The starting design was a 118-residue nanobody modelled against the helical surface of an HPt domain-containing protein from Algimonas.

Target sequence: MSERQIDFDHLNKYVGGDVALTREIFGLFVHQTEMWGRGLDPASDDDVWESVTHSLKGSAKAVGAVNLATLCEAAEALVGDKRRMGARDVAVQNIEFAIEQIRTEIQRWEHAQSLKDLRGE

Starting nanobody: QVQLVESGGGLVQPGGSLRLSCVDSRSISDYPGMNWYRQAPGKERELVAALILDLLSIYADSVKGRFTISRDNAKNTVYLQMRDLKPEDTAVYYCNLEPSNPGEEDPWGQGTQVTVSS

A model of the two together, with the target as the first chain:
């Protein structure tokens, strides 16, 4: 089974294997998750919590990260009657770990491209 | 129920311009991606432009520099501004919104015809 978090078949719908466009989408993911991740706070009002988790879900979908998207969708529901003590804390931990896994995959991809550039490929 | 309505197509001469619109009865800010596709007779539907997370615009090589995708959240509308139109741009144009929730349904509108002919 694939251990990758990024769905390159999904990306190819937009980029067709173009390295520069792929790099732009990955840069967008990193920027968006840094921005929205700062607002990922278990203590937030329901509206803020929903907005932040919804936006992180969108970022996940941009790179085809199904696991992160699933985690964000589950977190998005932790409002009102479903807002249980500690549930948001666990959701934040899982989301942050999944984001870091994707960032690591992006760094590996960037490294591989840099090696190709040095060889003139 | 998602209802996408494309409009703004028509018959234009080569070098002309059109602005296509796509309206959704729901807020378009709920969608992570907004796309324009086109399909000429006997051909497969192809991606023309995409606006990802309201920040990154991507274009097919054949339209780069001539087409611009944008949106207006206040009007729940996505636009495709087409300039310097060529006969090969003749097609039915469709907008498509990436669903915010997991699922396989990818609803299509009826499209709007663009015909570029002298």
């Amino acid at each position: 089974m694939s251990e990758r978090q990024i769905d390159f078949d999904h990306l190819n719908k937009y980029v067709g294997g173009d390295v520069a466009l792929t790099r732009e989408i990955f840069g967008l993911f990193v920027h968006q998750t840094e921005m929205w991740g700062r607002g990922l706070d278990p203590a937030s009002d329901d509206d803020v919590w929903e907005s932040v988790t919804h936006s992180l879900k969108g970022s996940a979908k941009a790179v085809g990260a199904v696991n992160l998207a699933t985690l964000c969708e589950a977190a998005e529901a932790l409002v009102g009657d479903k807002r249980r003590m500690g549930a948001r804390d666990v959701a934040v931990q899982n989301i942050e770990f999944a984001i870091e896994q994707i960032r690591t995959e992006i760094q590996r991809w960037e490294h591989a491209q840099s090696l190709k550039d040095l060889r003139g490929e | 129920q998602v209802q996408l309505v494309e409009s703004g197509g028509g018959l234009v001469q080569p070098g002309g311009s059109l602005r296509l619109s796509c309206v959704d009865s729901r807020s378009i800010s709920d969608y992570p991606g907004m796309n324009w596709y086109r399909q000429a007779p006997g051909k497969e539907r192809e991606l023309v432009a995409a606006l990802i997370l309201d920040l990154l615009s991507i274009y097919a090589d054949s339209v780069k520099g001539r087409f611009t995708i944008s949106r207006d959240n206040a009007k729940n509308t996505v636009y495709l501004q087409m300039r310097d139109l060529k006969p090969e741009d003749t097609a039915v144009y469709y907008c498509n919104l990436e669903p915010s929730n997991p699922g396989e349904e990818d609803p299509w509108g009826q499209g709007t015809q663009v015909t570029v002919s002298s």

Residues are numbered sequentially along each chain, without an antibody numbering scheme. All structures and outcomes described here were computed, and none was measured.

CDR2 supplied much of the starting interface. The binder's A50 and I52, with framework residue L47, gathered around the target's Y14, while I52, L53, L55 and L56 covered a largely nonpolar patch that included the target's I25, L28 and A62. P32 in CDR1 rested against the target's G58 and K61. From CDR3, E98 hydrogen-bonded to the target's Y14, and N101 made a backbone hydrogen bond with its K61. Each trial made one swap in the binder, applied to the running best.

## Trial 1: L53M

L53M replaced a CDR2 leucine that lay against the target's L28, G58, S59 and A62. In this variant, the predicted interaction was roughly preserved. No reliable pose emerged, however, so methionine's contacts were unknown and its apparent tolerance was uncertain. Leucine stayed.

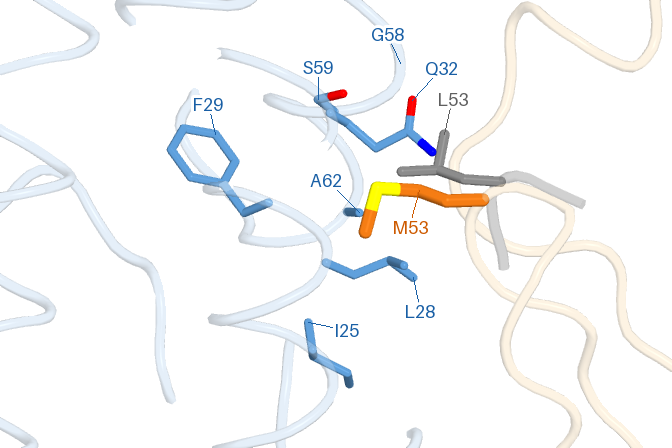
L53M near the target's L28, G58, S59 and A62, with the old side chain gray, the new one orange and target residues blue. Dashes in these pictures mark polar contacts in a single prediction; the text goes by what most predictions agree on, which may be fewer bonds.

## Trial 2: S100K

S100K altered a CDR3 serine that only grazed the target's K57 and K61. There was reason to expect weaker binding, and the swap was dropped. The complex could not be modelled with confidence, although a long, positively charged side chain would plausibly be unwelcome beside those lysines.

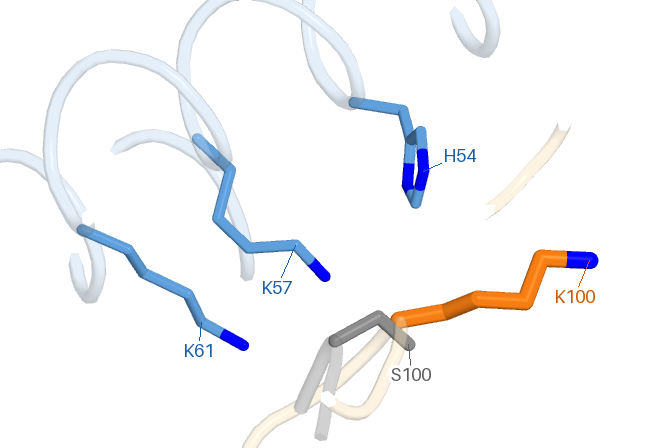
S100K with the target's H54, K57 and K61.

## Trial 3: D30N

D30N removed the charge from a CDR1 aspartate at the fringe of the target's H54. Compared with the running best, the variant showed essentially no change in predicted affinity. Asparagine touched H54 just as lightly, suggesting that the charge mattered little in this design. Aspartate was retained.

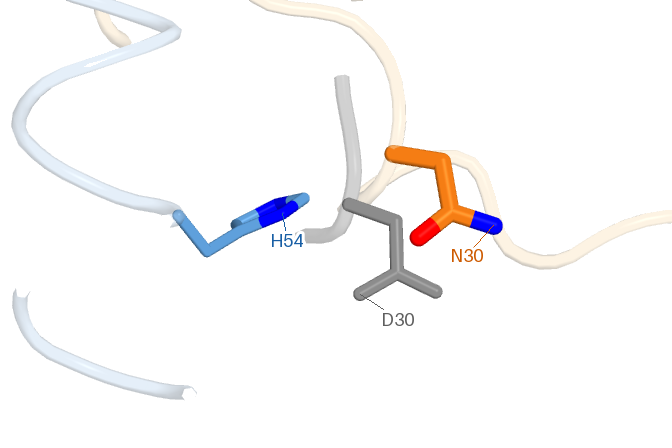
D30N beside the target's H54.

## Trial 4: P102L

P102L exchanged a CDR3 proline that made only glancing contact with the target's K61 and E73. With leucine in place, predicted affinity rose sharply. L102 settled against the target's A69, T70 and E73 and formed a backbone hydrogen bond with E73, while the binder's I58 gained contact with the target's Y14. Leucine offers a larger nonpolar surface and the backbone NH that proline lacks, either of which may have helped anchor the loop. This variant became the running best.

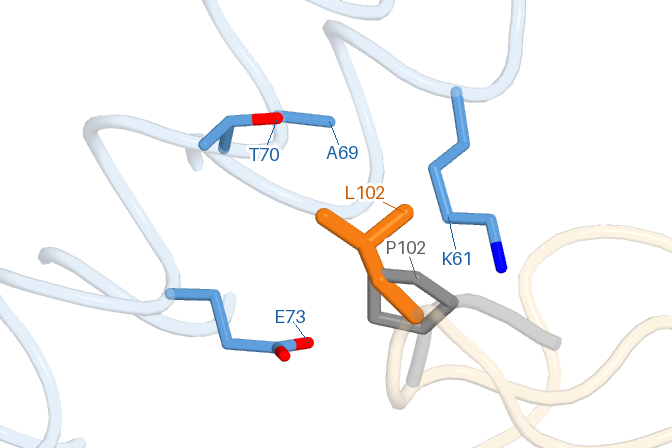
P102L with the target's K61, A69, T70 and E73.

## Trial 5: I52F

I52F put an aromatic ring in place of a CDR2 isoleucine that now touched the target's I25. The variant was predicted to fall far short of the running best and was discarded. It yielded no dependable pose, so there were no contacts to explain the loss in this background.

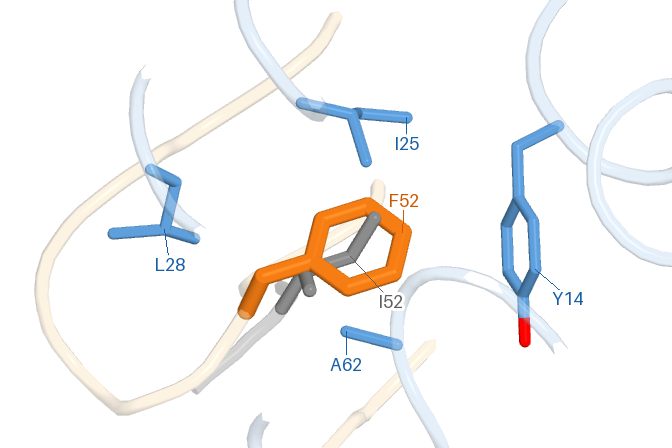
I52F among the target's Y14, I25, L28 and A62.

## Trial 6: E98W

E98W replaced the CDR3 glutamate that hydrogen-bonded to the target's Y14 and leaned on its K61. Predicted binding was much worse than that of the running best. Tryptophan contacted Y14 and A62 without the hydrogen bond, and the binder shifted. Its P32, I52 and L55 found new contacts, but L47 and I58 left the target's Y14 and P32 left G58. The bulky ring probably displaced the surrounding interface, and glutamate was kept.

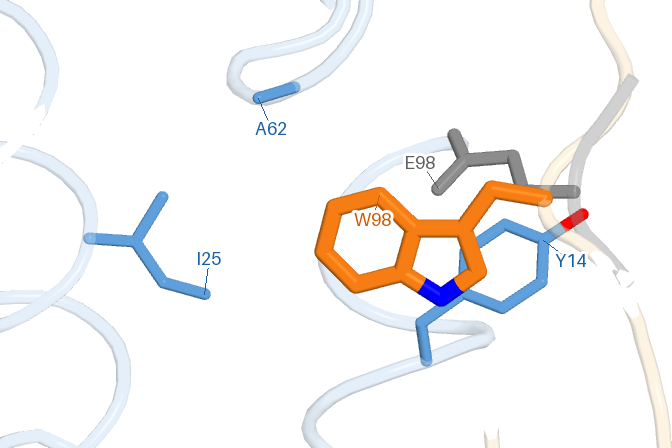
E98W with the target's Y14, I25 and A62, the old binder overlaid on the new pose.

## Trial 7: G33I

G33I added a side chain to a CDR1 glycine that had no consistent contact with the target. The modelled interaction was strengthened. I33 met the target's Y14, while the binder's L56 reached L28 and its S100 formed a hydrogen bond with K57. Isoleucine probably filled vacant space beside the tyrosine ring, and it may also have steadied the loop. The swap joined P102L in the running best.

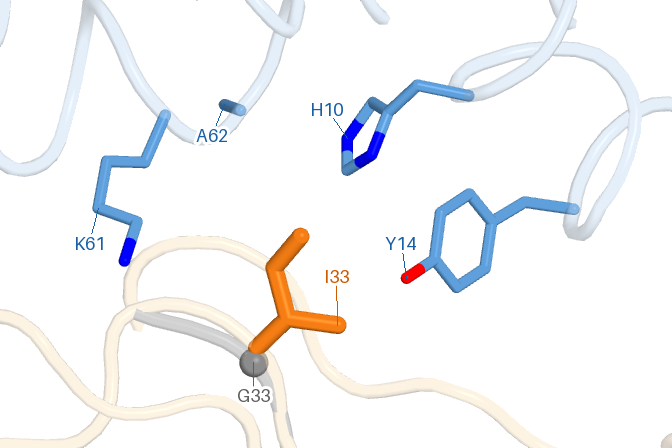
G33I with the target's H10, Y14, K61 and A62.

## Trial 8: P32R

P32R changed the CDR1 proline seated against the target's G58 and K61. Binding was expected to be far weaker. Arginine kept only the G58 contact. Despite new contacts from the binder's I33, I52 and N101, its L53, L56 and I58 lost touch with the target's G58, L28 and I25, respectively. A long, charged side chain seemed poorly suited to a close approach to the helix beside a lysine, and proline remained.

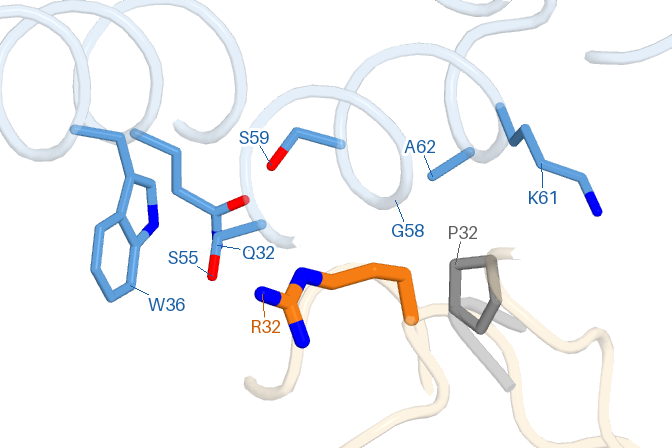
P32R near the target's S55, G58, S59, K61 and A62.

## Trial 9: S100V

S100V removed the CDR3 hydroxyl from a residue now hydrogen-bonded to the target's K57. Relative to the running best, computed affinity was about unchanged. Valine lay against the target's H54 and K57, so compact nonpolar contact apparently made up for the lost bond. The running best kept serine.

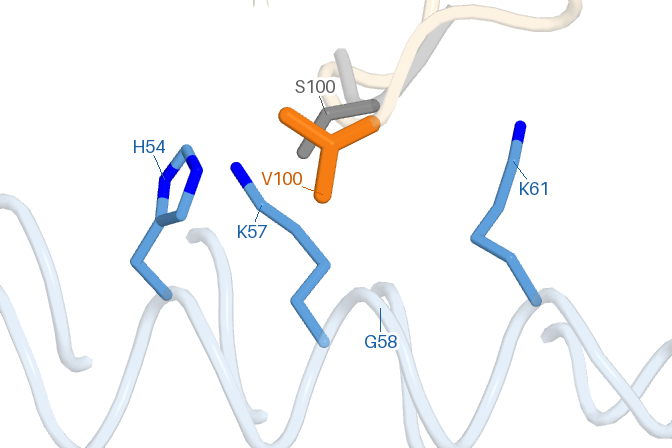
S100V with the target's H54, K57, G58 and K61.

## Trial 10: P32I

P32I placed a branched, nonpolar residue where the CDR1 proline met the target's G58 and K61. Predicted affinity fell, and the swap was not kept. Isoleucine touched K61 but not G58. The binder's L102 gained contact with K61, but L53 lost the target's S59 and S100 lost its bond to K57. Since an uncharged replacement also fared poorly, proline's compact shape or backbone constraint probably mattered.

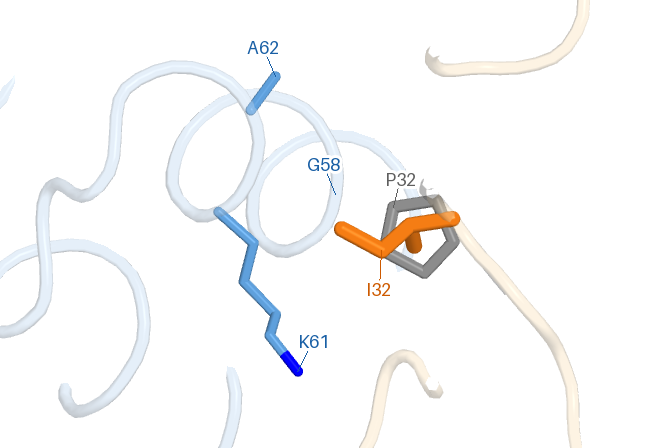
P32I against the target's G58, K61 and A62.

## Trial 11: L56I

L56I moved the branch point of a CDR2 side chain lying across the target's E24, I25 and L28. The variant underperformed the running best in the prediction. Isoleucine reached the same residues, but the binder's L53 lost the target's S59 and its I58 lost I25. Branching nearer the backbone may have disturbed these neighbours, so that equal size did not give an equal fit. Leucine was retained.

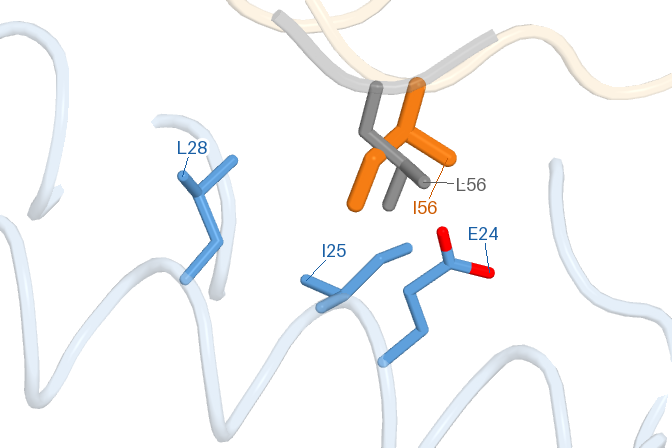
L56I with the target's E24, I25 and L28.

## Trial 12: S100Q

S100Q lengthened the polar CDR3 residue that hydrogen-bonded to the target's K57. Modelled binding was worse than that of the running best, and serine stayed. Glutamine hydrogen-bonded to the target's H54, rested against H54 and K57, and made a backbone hydrogen bond with K61, contacts that did not account for the decline. Taken with the lysine and valine variants, the result suggested that this position preferred a short side chain.

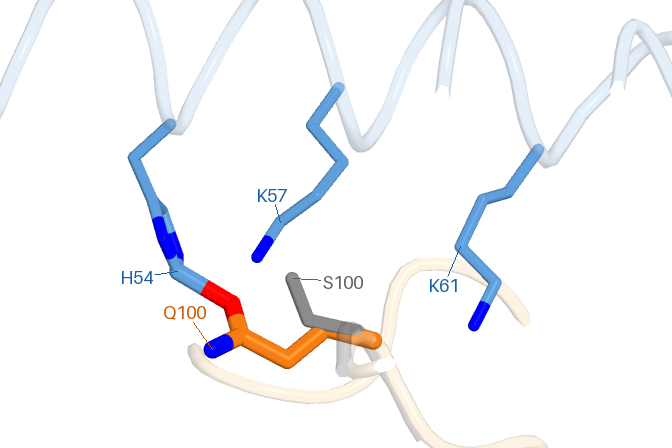
S100Q with the target's H54, K57 and K61.

## Trial 13: I52F

I52F was tried again, now in a binder carrying G33I, where the CDR2 isoleucine still touched the target's I25. The predicted interaction was strengthened, and the variant became the running best. Phenylalanine spanned the target's Y14, I25 and A62, although the binder's I58 gave up Y14. Only G33I distinguished this background from that of trial 5, so I33 may have helped seat the ring. That explanation remained tentative because the earlier variant had no reliable pose.

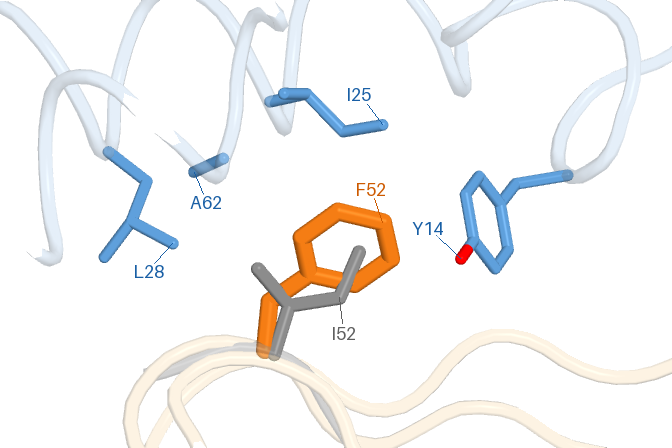
I52F in the G33I background, with the target's Y14, I25, L28 and A62.

## Trial 14: F52L

F52L substituted a smaller aliphatic side chain for the CDR2 ring bridging the target's Y14, I25 and A62. The calculations gave reason to expect weaker binding. Like isoleucine before it, leucine reached only I25, and the return of the binder's I58 to Y14 apparently did not compensate. This supported the idea that the ring's reach was useful once I33 was present. Phenylalanine was kept.

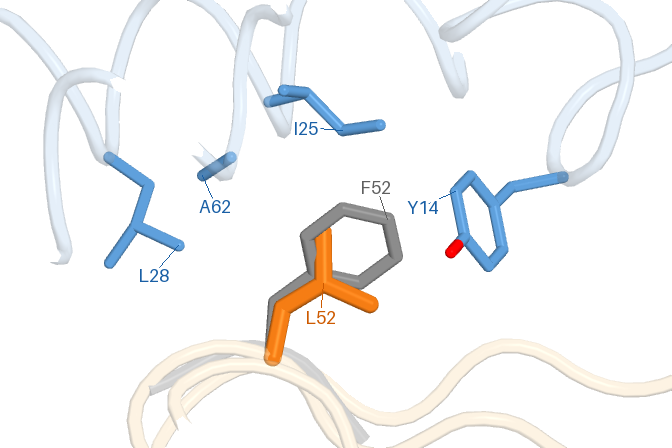
F52L among the target's Y14, I25, L28 and A62.

## Trial 15: I58W

I58W enlarged a CDR2 residue in contact with the target's I25. Against the running best, the variant showed a large loss of predicted affinity and was set aside. Tryptophan met the target's L21 instead. Although the binder's I33 gained A62, its A50 lost Y14, F52 lost A62 and S100 lost the bond to K57. The ring was probably too large to fit without unsettling the central contacts.

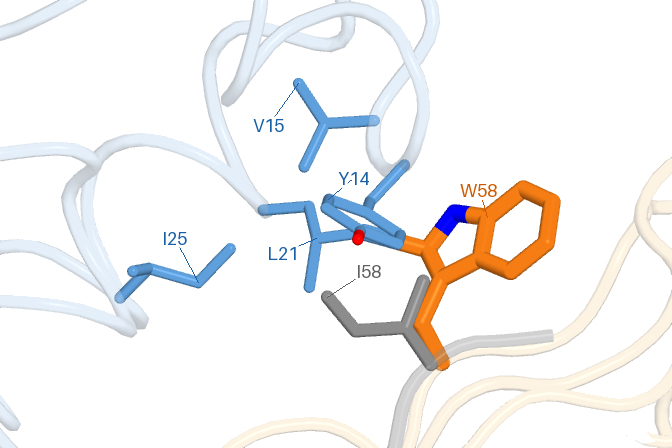
I58W with the target's Y14, V15, L21 and I25.

## Trial 16: L55F

L55F introduced a ring where a CDR2 leucine touched the target's L28. With this swap, computed affinity dropped, and leucine remained. Phenylalanine also touched L28 and gained no new partner, so the contacts offered no clear reason for the loss.

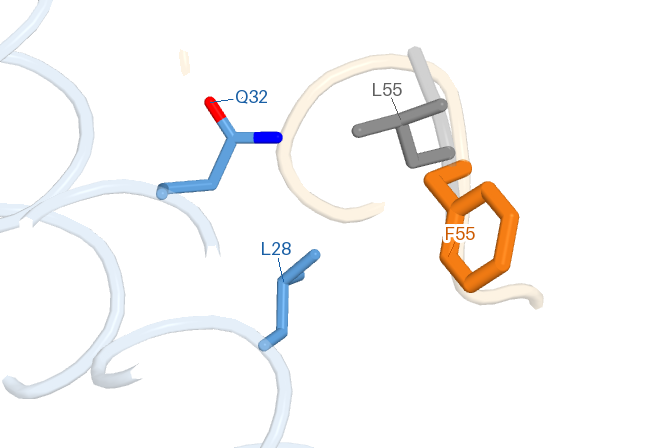
L55F beside the target's L28 and Q32.

## Trial 17: L102F

L102F replaced the CDR3 leucine that lay against the target's A69, T70 and E73 and made a backbone hydrogen bond with E73. The variant was predicted to perform much like the running best. Phenylalanine moved onto the target's A65, V66 and A69, without the E73 bond. The binder's I33 gained K61, and S100 still touched K57 but no longer hydrogen-bonded to it. The new nonpolar contacts may have offset the lost bonds, implying that the E73 bond was dispensable. Leucine stayed.

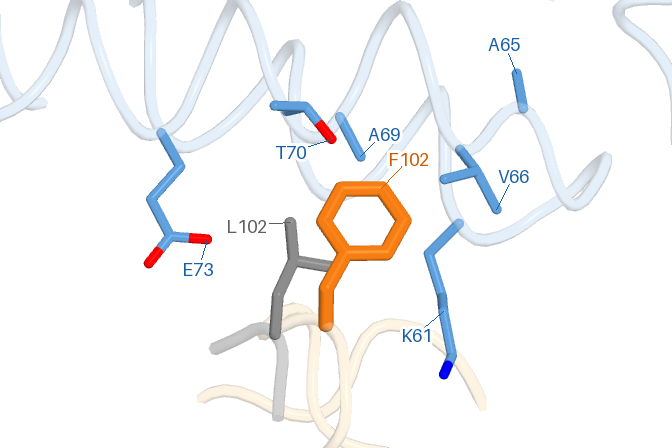
L102F with the target's A65, V66, A69, T70 and E73.

## Trial 18: P32R

P32R was repeated with F52 present, again replacing the CDR1 proline against the target's G58 and K61. Predicted binding was far worse than that of the running best. Arginine made no lasting target contact. The binder's I58 gained Y14, but the losses at L53, L56 and I58 seen in trial 8 recurred, suggesting that this position helped seat CDR2 as well. Proline was retained.

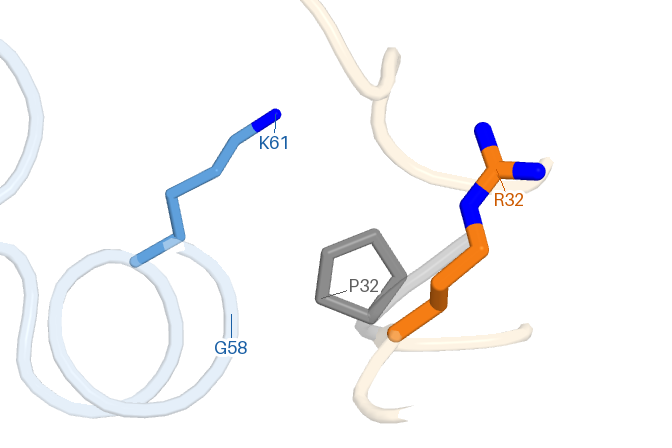
P32R in the F52 background, with the target's G58 and K61.

## The resulting design and the target's preferences

The best design overall carried P102L, G33I and I52F. It had a confidently modelled interface and was predicted to bind far better than the starting nanobody.

Final nanobody: QVQLVESGGGLVQPGGSLRLSCVDSRSISDYPIMNWYRQAPGKERELVAALFLDLLSIYADSVKGRFTISRDNAKNTVYLQMRDLKPEDTAVYYCNLEPSNLGEEDPWGQGTQVTVSS

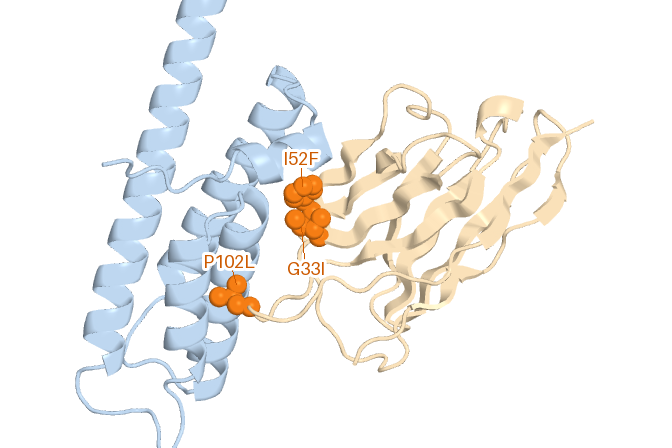
The final complex, with the target pale blue, the binder pale orange and the side chains that differ from the start shown as orange spheres.

The predictions favored close, mostly nonpolar enclosure of the target's Y14, provided in the final model by the binder's I33, N35, L47, A50 and F52. Phenylalanine at 52 also bridged to the target's I25 and A62, but was beneficial only with I33 present. The binder's L53, L55, L56 and I58 covered the adjoining patch around I25 and L28, where leucine was preferred at 55 and 56 and isoleucine at 58.

Along the target's H54 to K61 stretch, the predictions favored compact residues: proline at binder position 32 and serine or valine at 100. Hydrogen bonds from the binder's D30 to H54, S100 and N101 to K57, and P99 to K61 lined this edge. Near the target's A69, position 102 was best served by a sizeable hydrophobic side chain, with leucine giving a large predicted gain over proline and phenylalanine about matching it.

The models argued against tryptophan at binder positions 58 and 98, arginine or isoleucine at 32, and long side chains at 100. They favored adding nonpolar surface where contact was sparse, provided that the neighbouring residues stayed seated on the target.